Antibody Fv variants against L-dopachrome isomerase

The target is L-dopachrome isomerase from Bdelloidea: MPYLTVQTNVADSQITNDFLKQLSAKVAQSLGKPETYVAVHVVAGQKLFFSGTNDPAAVMELTSIGLPTNKTASISKEIMSLFEEKLNIQTSRIYIKFTNIAGNMMGWDKGTF

The starting Fv, with VH and VL each numbered sequentially: VH: EVQLVQSGAEVKKPGESLKISCKGSGYSFKGVRIGWVRQMPGKGLEWMGDIEPSLGKIYYSEKFKVQVTISADKSISTAYLQWSSLKASDTAMYYCARYNVLETYAYDYWGQGTLVTVSS VL: DIVMTQTPLSLSVTPGQPASISCRSSQSVRYSIFFDRFHWYLQKPGQSPQLLIYEASERYEGVPDRFSGSGSGTDFTLKISRVEAEDVGVYYCMQNLNNTATFGQGTKVEIK

Co-folded model of the target and the binder:
Amino acid sequence: MPYLTVQTNVADSQITNDFLKQLSAKVAQSLGKPETYVAVHVVAGQKLFFSGTNDPAAVMELTSIGLPTNKTASISKEIMSLFEEKLNIQTSRIYIKFTNIAGNMMGWDKGTF
Amino acid sequence: EVQLVQSGAEVKKPGESLKISCKGSGYSFKGVRIGWVRQMPGKGLEWMGDIEPSLGKIYYSEKFKVQVTISADKSISTAYLQWSSLKASDTAMYYCARYNVLETYAYDYWGQGTLVTVSS
Amino acid sequence: DIVMTQTPLSLSVTPGQPASISCRSSQSVRYSIFFDRFHWYLQKPGQSPQLLIYEASERYEGVPDRFSGSGSGTDFTLKISRVEAEDVGVYYCMQNLNNTATFGQGTKVEIK
Repeated sequence: MPYLTVQTNVADSQITNDFLKQLSAKVAQSLGKPETYVAVHVVAGQKLFFSGTNDPAAVMELTSIGLPTNKTASISKEIMSLFEEKLNIQTSRIYIKFTNIAGNMMGWDKGTF
Repeated sequence: EVQLVQSGAEVKKPGESLKISCKGSGYSFKGVRIGWVRQMPGKGLEWMGDIEPSLGKIYYSEKFKVQVTISADKSISTAYLQWSSLKASDTAMYYCARYNVLETYAYDYWGQGTLVTVSS
Repeated sequence: DIVMTQTPLSLSVTPGQPASISCRSSQSVRYSIFFDRFHWYLQKPGQSPQLLIYEASERYEGVPDRFSGSGSGTDFTLKISRVEAEDVGVYYCMQNLNNTATFGQGTKVEIK
């Protein structure tokens, strides 16, 4: 049930299928959730300023049912480390908004959880 | 209120078939599994298998996979445990339990148990 | 199969005193860097099992704070800081890492 959205100013060509596979697995591992229910969505090539510059940056939202709210600092580190390693985005130029939701607020397969 | 209600106690003879049920209420069948757990008289808990109805997946213990069939009917939120030919050694308490894929990854609600007695 | 071994198998505890139960898995039950597929259950006399601790250390709702779980990987501990009469029963550890599950043998806790 995790749903990660990412908007970034890095070029579209840097976002490969291999990166998306790694990101999907990282989200599952970081939240302790089965990858079966993970969705990741990356929008690259965006107009994005952070700290008044267009140097590489990203803004993210991670929405999940049963988000482990006592581990968000650790989850932030795990996700940001992947973007630093693979896309050369400084982690100080990344925001992640965490959103914990009830099961009935996530639609799937013609219903809700 | 999340509830799992099991079918009533059974007294059977060796060789007879049996199907017991576990009806869930108060929760969505999405994002859960229903597990079956055996407890022989005076003994500990033994996991038999899980069904995840929304994905159509069944997971069996190696010990039990040729001895029982696990199934579900999503339309009535009911899981089943079935034997084609009971043995005296099948005498036990059988629990169903909800495996919560959403938050705990554990059996957070349990049925009341179904006592199955198999004797000649 | 991953074998779960509990020690001790039986405890007799004076009311108000602490109790500790260990569970060792034959191989790691780590799901990922922060998460173990490891849980503790209590079966009180004449009742269905009930969840106490999930993911090694998280108390399930309604479980008193005198219960705590710790450990990771292969070695896990359940502690009861002050045992009460309502805590009697059989405690089971369980792993469910690879879409299958195994229980420990159980630890019977009694009041003396």

All structures and binding effects described here are computed predictions, and none is an experimental measurement.

1. What happens when VH Glu52→Tyr is paired with VL Phe35→Ile? Glu52, in CDR-H2, hydrogen-bonds to target Tyr37, while Phe35, in CDR-L1, rests against target Ser30, Leu31, Gly32 and Lys71. Result: Predicted binding is far weaker, and the starting design remains the baseline. The candidate cannot be placed reliably on the target, so its contacts are unknown, and either replacement could be responsible.

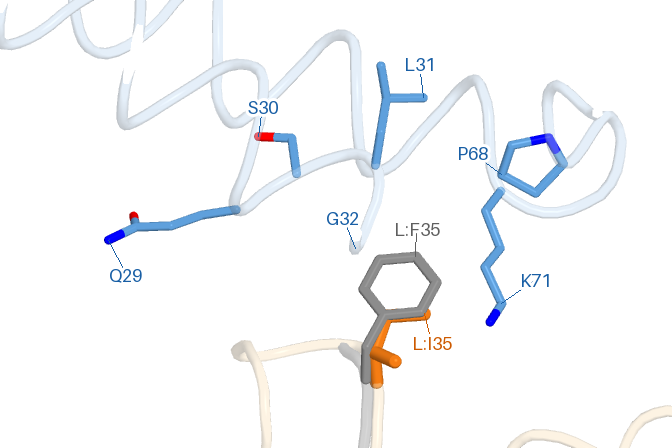
VL Phe35→Ile, with the old side chain in gray, the new one in orange, and target residues including Leu31, Gly32 and Lys71 in blue. Only one of the repeated predictions is pictured each time, with dashes for its possible hydrogen bonds; some don't hold up in repeat predictions, and the text doesn't count them.

2. How does VL Ser32→Leu fare? This CDR-L1 serine touches target Gln29 and hydrogen-bonds to its backbone. Result: Computed binding goes down sharply, and the replacement is dropped. No dependable bound structure emerges. Leucine is bulkier than serine and its side chain cannot form hydrogen bonds, which probably suits it poorly to a spot so near the target backbone.

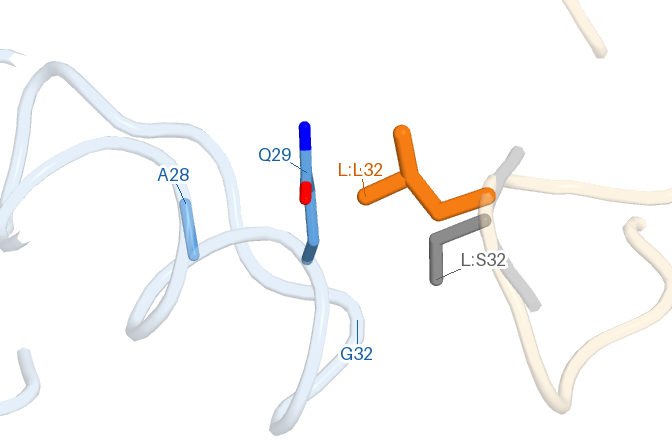
VL Ser32→Leu beside target Ala28, Gln29 and Gly32.

3. What does VH Val101→Ile do? The valine sits in CDR-H3, against target Met1, Pro34 and Tyr37. Result: Predicted affinity is higher, and this candidate becomes the baseline. Isoleucine meets the same target residues. It keeps valine's branch next to the backbone and adds a carbon, so it plausibly fills this largely nonpolar patch more completely.

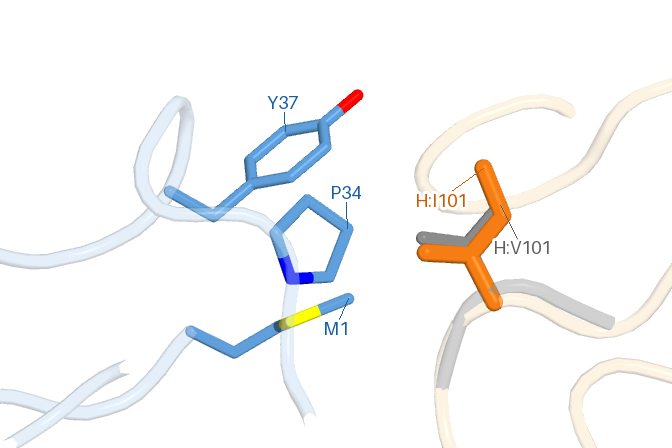
VH Val101→Ile with target Met1, Pro34 and Tyr37.

4. What follows from VH Leu102→Tyr, next along CDR-H3? The leucine contacts target Met1, Ile65 and Phe113, and its backbone hydrogen-bonds to target Lys33. Result: Predicted binding is about the same, so the baseline keeps leucine. Tyrosine preserves these interactions except the one with Phe113. Nearby, VH Tyr105 trades its hydrogen bond to target Lys33 for contact with Pro34, while VH Leu55 and Glu103 lose touch with target Thr36 and Gly66, respectively. The site seems to accept a ring without profiting from it.

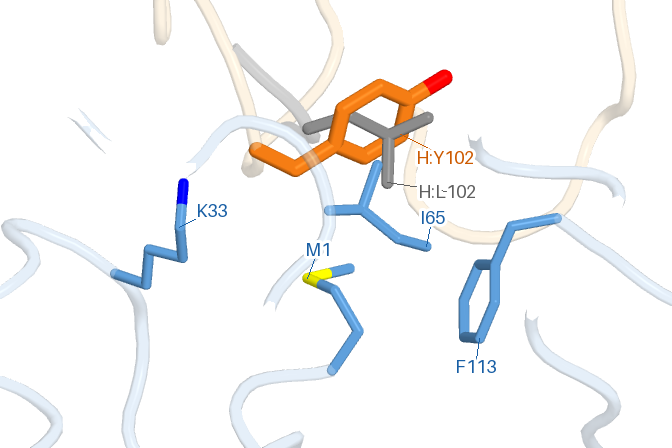
VH Leu102→Tyr among target Met1, Lys33, Ile65 and Phe113.

5. How does VH Leu55→Tyr compare with the baseline? This CDR-H2 leucine lies against target Thr36, Tyr37 and Trp108. Result: Computed binding is essentially unchanged, and the replacement is not kept. Tyrosine touches Tyr37 and Trp108 but not Thr36, and VL Glu58 gains a hydrogen bond to target Asn70. Either side chain appears able to cover these aromatic target residues.

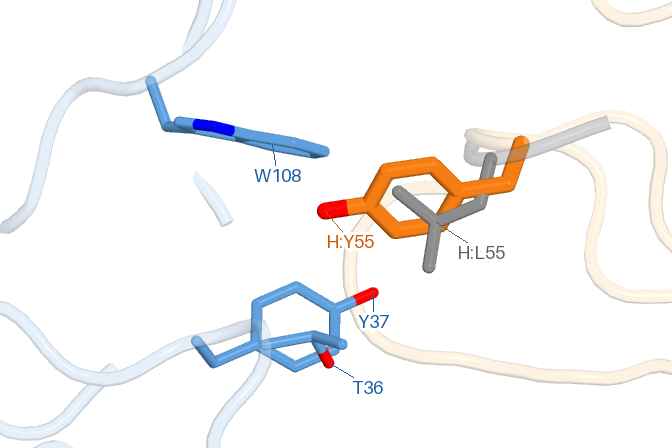
VH Leu55→Tyr near target Thr36, Tyr37 and Trp108.

6. What if VH Ile101→Leu is combined with VL Phe35→Ile? In the baseline, Ile101 contacts target Met1, Pro34 and Tyr37, and Phe35 contacts target Leu31, Gly32, Pro68 and Lys71. Result: The pair is predicted to weaken binding and is set aside. Leu101 only grazes the isoleucine's partners, and Ile35 merely brushes target Gln29 through Gly32 and Lys71. VH Leu55 also loses target Thr36 and VL Phe34 loses target Glu78, though VH Tyr105 gains target Pro34. Looser packing is the likely cause, but the share of each replacement is unknown.

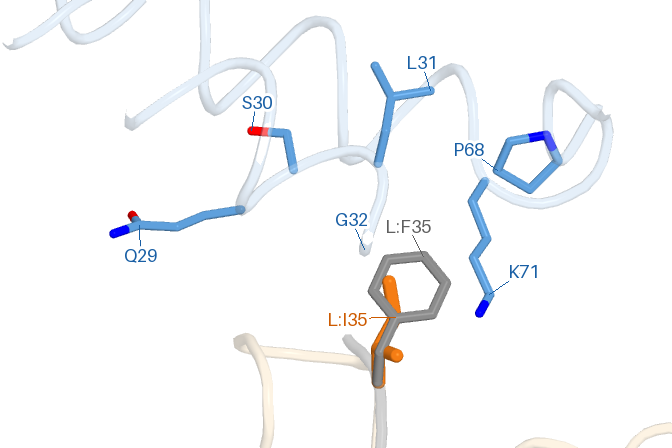
VL Phe35→Ile with target Gln29 through Gly32, Pro68 and Lys71.

7. What is the effect of VL Tyr31→Phe? The tyrosine, in CDR-L1, lies over target Gly32 and Lys33 and hydrogen-bonds to the Lys33 backbone. Result: The candidate ranks about level with the baseline, which keeps tyrosine. Phenylalanine still covers both residues but lacks the hydrogen bond, and VH Leu55 loses contact with target Thr36. This suggests that the hydroxyl adds little as long as the ring stays in place.

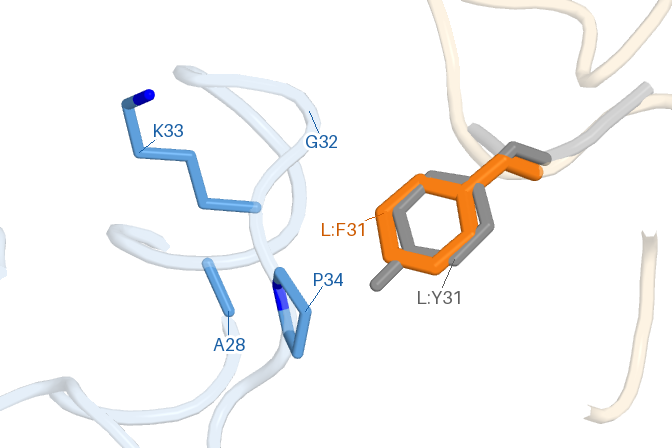
VL Tyr31→Phe beside target Gly32, Lys33 and Pro34.

8. How do VH Lys30→Val and VH Leu102→Tyr behave together? Lys30, in CDR-H1, runs along target Trp108, Asp109, Gly111 and Phe113. Leu102 touches target Met1, Ile65 and Phe113, and its backbone hydrogen-bonds to Lys33. Result: Predicted affinity is lower, and neither replacement is kept. Val30 reaches only target Trp108 and Thr112, and Tyr102 again gives up Phe113. VH Ile101 loses target Pro34 and VL Phe34 loses target Glu78, while VH Tyr105 picks up Pro34 and VH Lys74 forms a salt bridge with target Asp109. Since Tyr102 alone makes little difference, the short valine is the likelier cause.

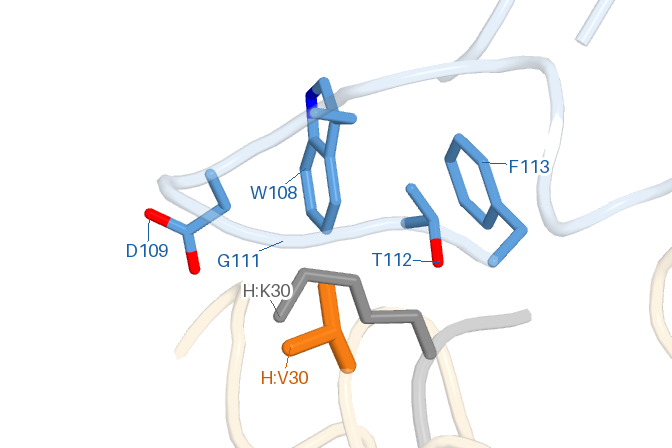
VH Lys30→Val next to target Trp108, Asp109, Gly111, Thr112 and Phe113.

9. What comes of VH Ser28→Ile with VL Ser32→Asp? Ser28, in CDR-H1, hydrogen-bonds to the backbone of target Thr112 and touches Phe113, while Ser32 bonds to the backbone of target Gln29. Result: The candidate ranks far lower, and the baseline stands. Its modelled placement is too uncertain to show contacts. Both replacements remove a hydroxyl that bonds to the target backbone, which may explain the drop, although their effects cannot be separated.

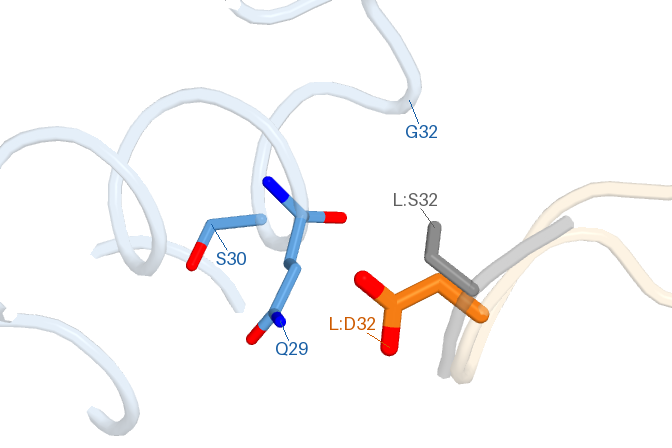
VL Ser32→Asp near target Gln29, Ser30 and Gly32.

10. Where does VL Tyr31→Leu rank? The tyrosine covers target Gly32 and Lys33 and bonds to the latter's backbone. Result: Predicted binding is much weaker, so tyrosine stays. Leucine keeps Gly32 but loses Lys33 altogether, while VH Glu52 gains packing against target Tyr37. Given that phenylalanine is tolerated here, the important feature is probably a flat ring long enough to reach Lys33.

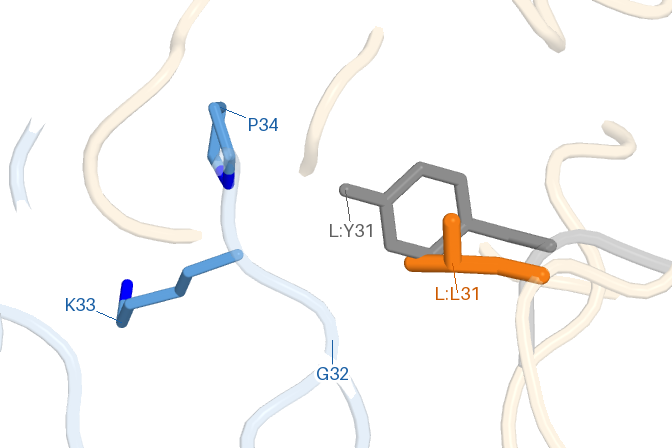
VL Tyr31→Leu with target Gly32, Lys33 and Pro34.

11. What happens with VH Ser54→Thr? This CDR-H2 serine sits against target Trp108. Result: Computed binding goes down, and the baseline keeps serine. Threonine still touches Trp108, but neighbouring VH Leu55 loses target Thr36. That contact also disappears in candidates that rank level, so it is a poor explanation. Crowding by the added methyl group is one possibility.

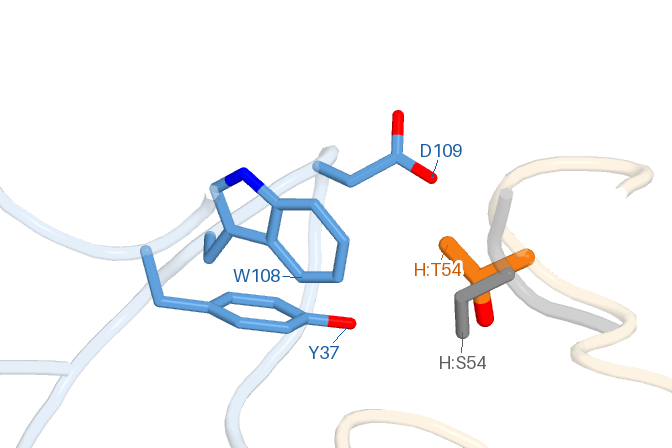
VH Ser54→Thr beside target Tyr37, Trp108 and Asp109.

12. How does the interface respond to VL Ser32→Arg? The serine contacts target Gln29 and hydrogen-bonds to its backbone. Result: Arginine is predicted to weaken binding and is not carried forward. It touches Gln29 without the hydrogen bond. VL Phe35 gains contact with target Ser30, but VL Tyr31 loses both its packing and its bond with target Lys33. As with leucine and aspartate, the likely lesson is that this position suits a small hydrogen-bond donor.

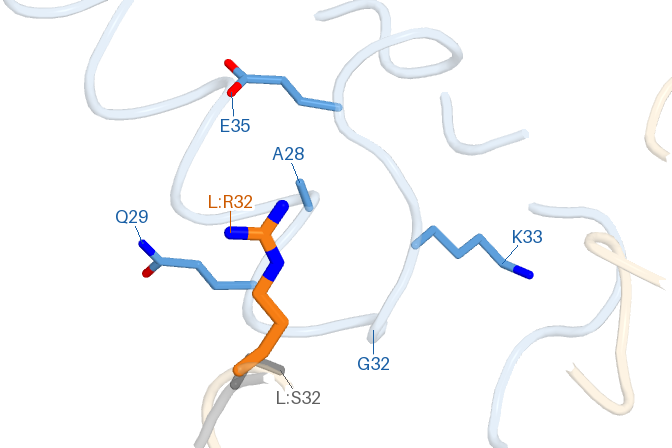
VL Ser32→Arg among target Gln29, Gly32, Lys33 and Glu35.

13. What do VH Leu55→Phe and VL Ile33→Ser do together? Leu55 contacts target Thr36, Tyr37 and Trp108, whereas Ile33, in CDR-L1, only skims target Glu78. Result: Predicted binding is stronger, and both replacements join the baseline. Phe55 lies against Tyr37 and Trp108 without touching Thr36, and Ser33 remains at the edge of Glu78. Phenylalanine may suit its aromatic partners, though tyrosine makes the same contacts with no gain. Serine may instead help by removing poorly buried nonpolar surface near a charge. Neither replacement is tested alone, so neither can take the credit.

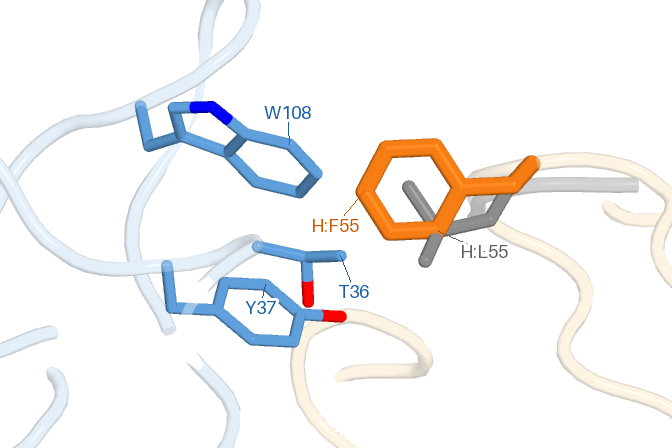
VH Leu55→Phe with target Thr36, Tyr37 and Trp108.

14. How does VH Tyr99→Leu fare? This CDR-H3 tyrosine has no consistent contact with the target. Result: Computed binding goes up, and the candidate becomes the baseline. Leucine makes no lasting target contact either. VH Tyr105 exchanges its hydrogen bond to target Lys33 for contact with Pro34, while VH Ile101 and Glu103 lose target Met1 and Gly66, respectively. These contacts do not explain the gain, which may arise indirectly from how the loop settles.

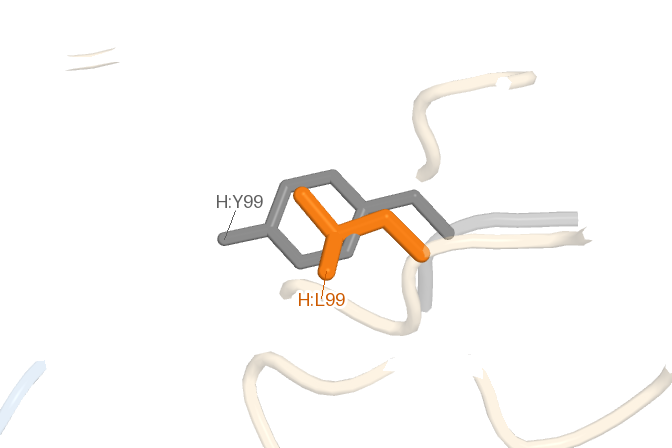
VH Tyr99→Leu, with no target residue near enough to be drawn.

Candidate 14 is the best overall, carrying VH Leu55→Phe, VH Tyr99→Leu, VH Val101→Ile and VL Ile33→Ser. Its predicted binding is far stronger than that of the starting design, and its interface is modelled with confidence.

Its sequence is: VH: EVQLVQSGAEVKKPGESLKISCKGSGYSFKGVRIGWVRQMPGKGLEWMGDIEPSFGKIYYSEKFKVQVTISADKSISTAYLQWSSLKASDTAMYYCARLNILETYAYDYWGQGTLVTVSS VL: DIVMTQTPLSLSVTPGQPASISCRSSQSVRYSSFFDRFHWYLQKPGQSPQLLIYEASERYEGVPDRFSGSGSGTDFTLKISRVEAEDVGVYYCMQNLNNTATFGQGTKVEIK

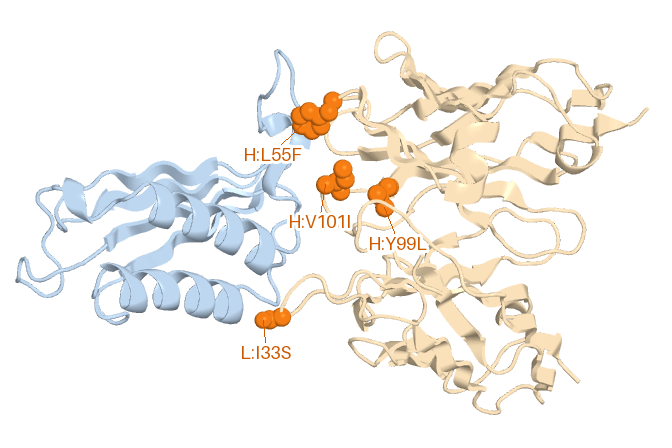
The final complex, with the target in pale blue, the binder in pale orange and the side chains that differ from the start as orange spheres.

Against this target, the predictions favor closely fitting nonpolar side chains in CDR-H3: isoleucine at VH 101 against target Pro34 and Tyr37, and leucine or tyrosine at VH 102 against target Met1 and Ile65. Leucine is preferred to tyrosine at VH 99, outside the contact surface. Around target Trp108, they favor a long lysine at VH 30, a small serine at VH 54 and a large hydrophobic residue at VH 55, where phenylalanine ranks best in combination with serine at VL 33.

Along target Gln29 to Lys33, the predictions favor an aromatic ring at VL 31 and serine at VL 32. VL Phe35 and the hydrogen-bonding VH Ser28 and Glu52 also look worth keeping, although that evidence comes only from paired replacements. The changes to avoid are enlarging the serines that sit directly against the target and swapping the CDR-L1 rings for branched aliphatic side chains.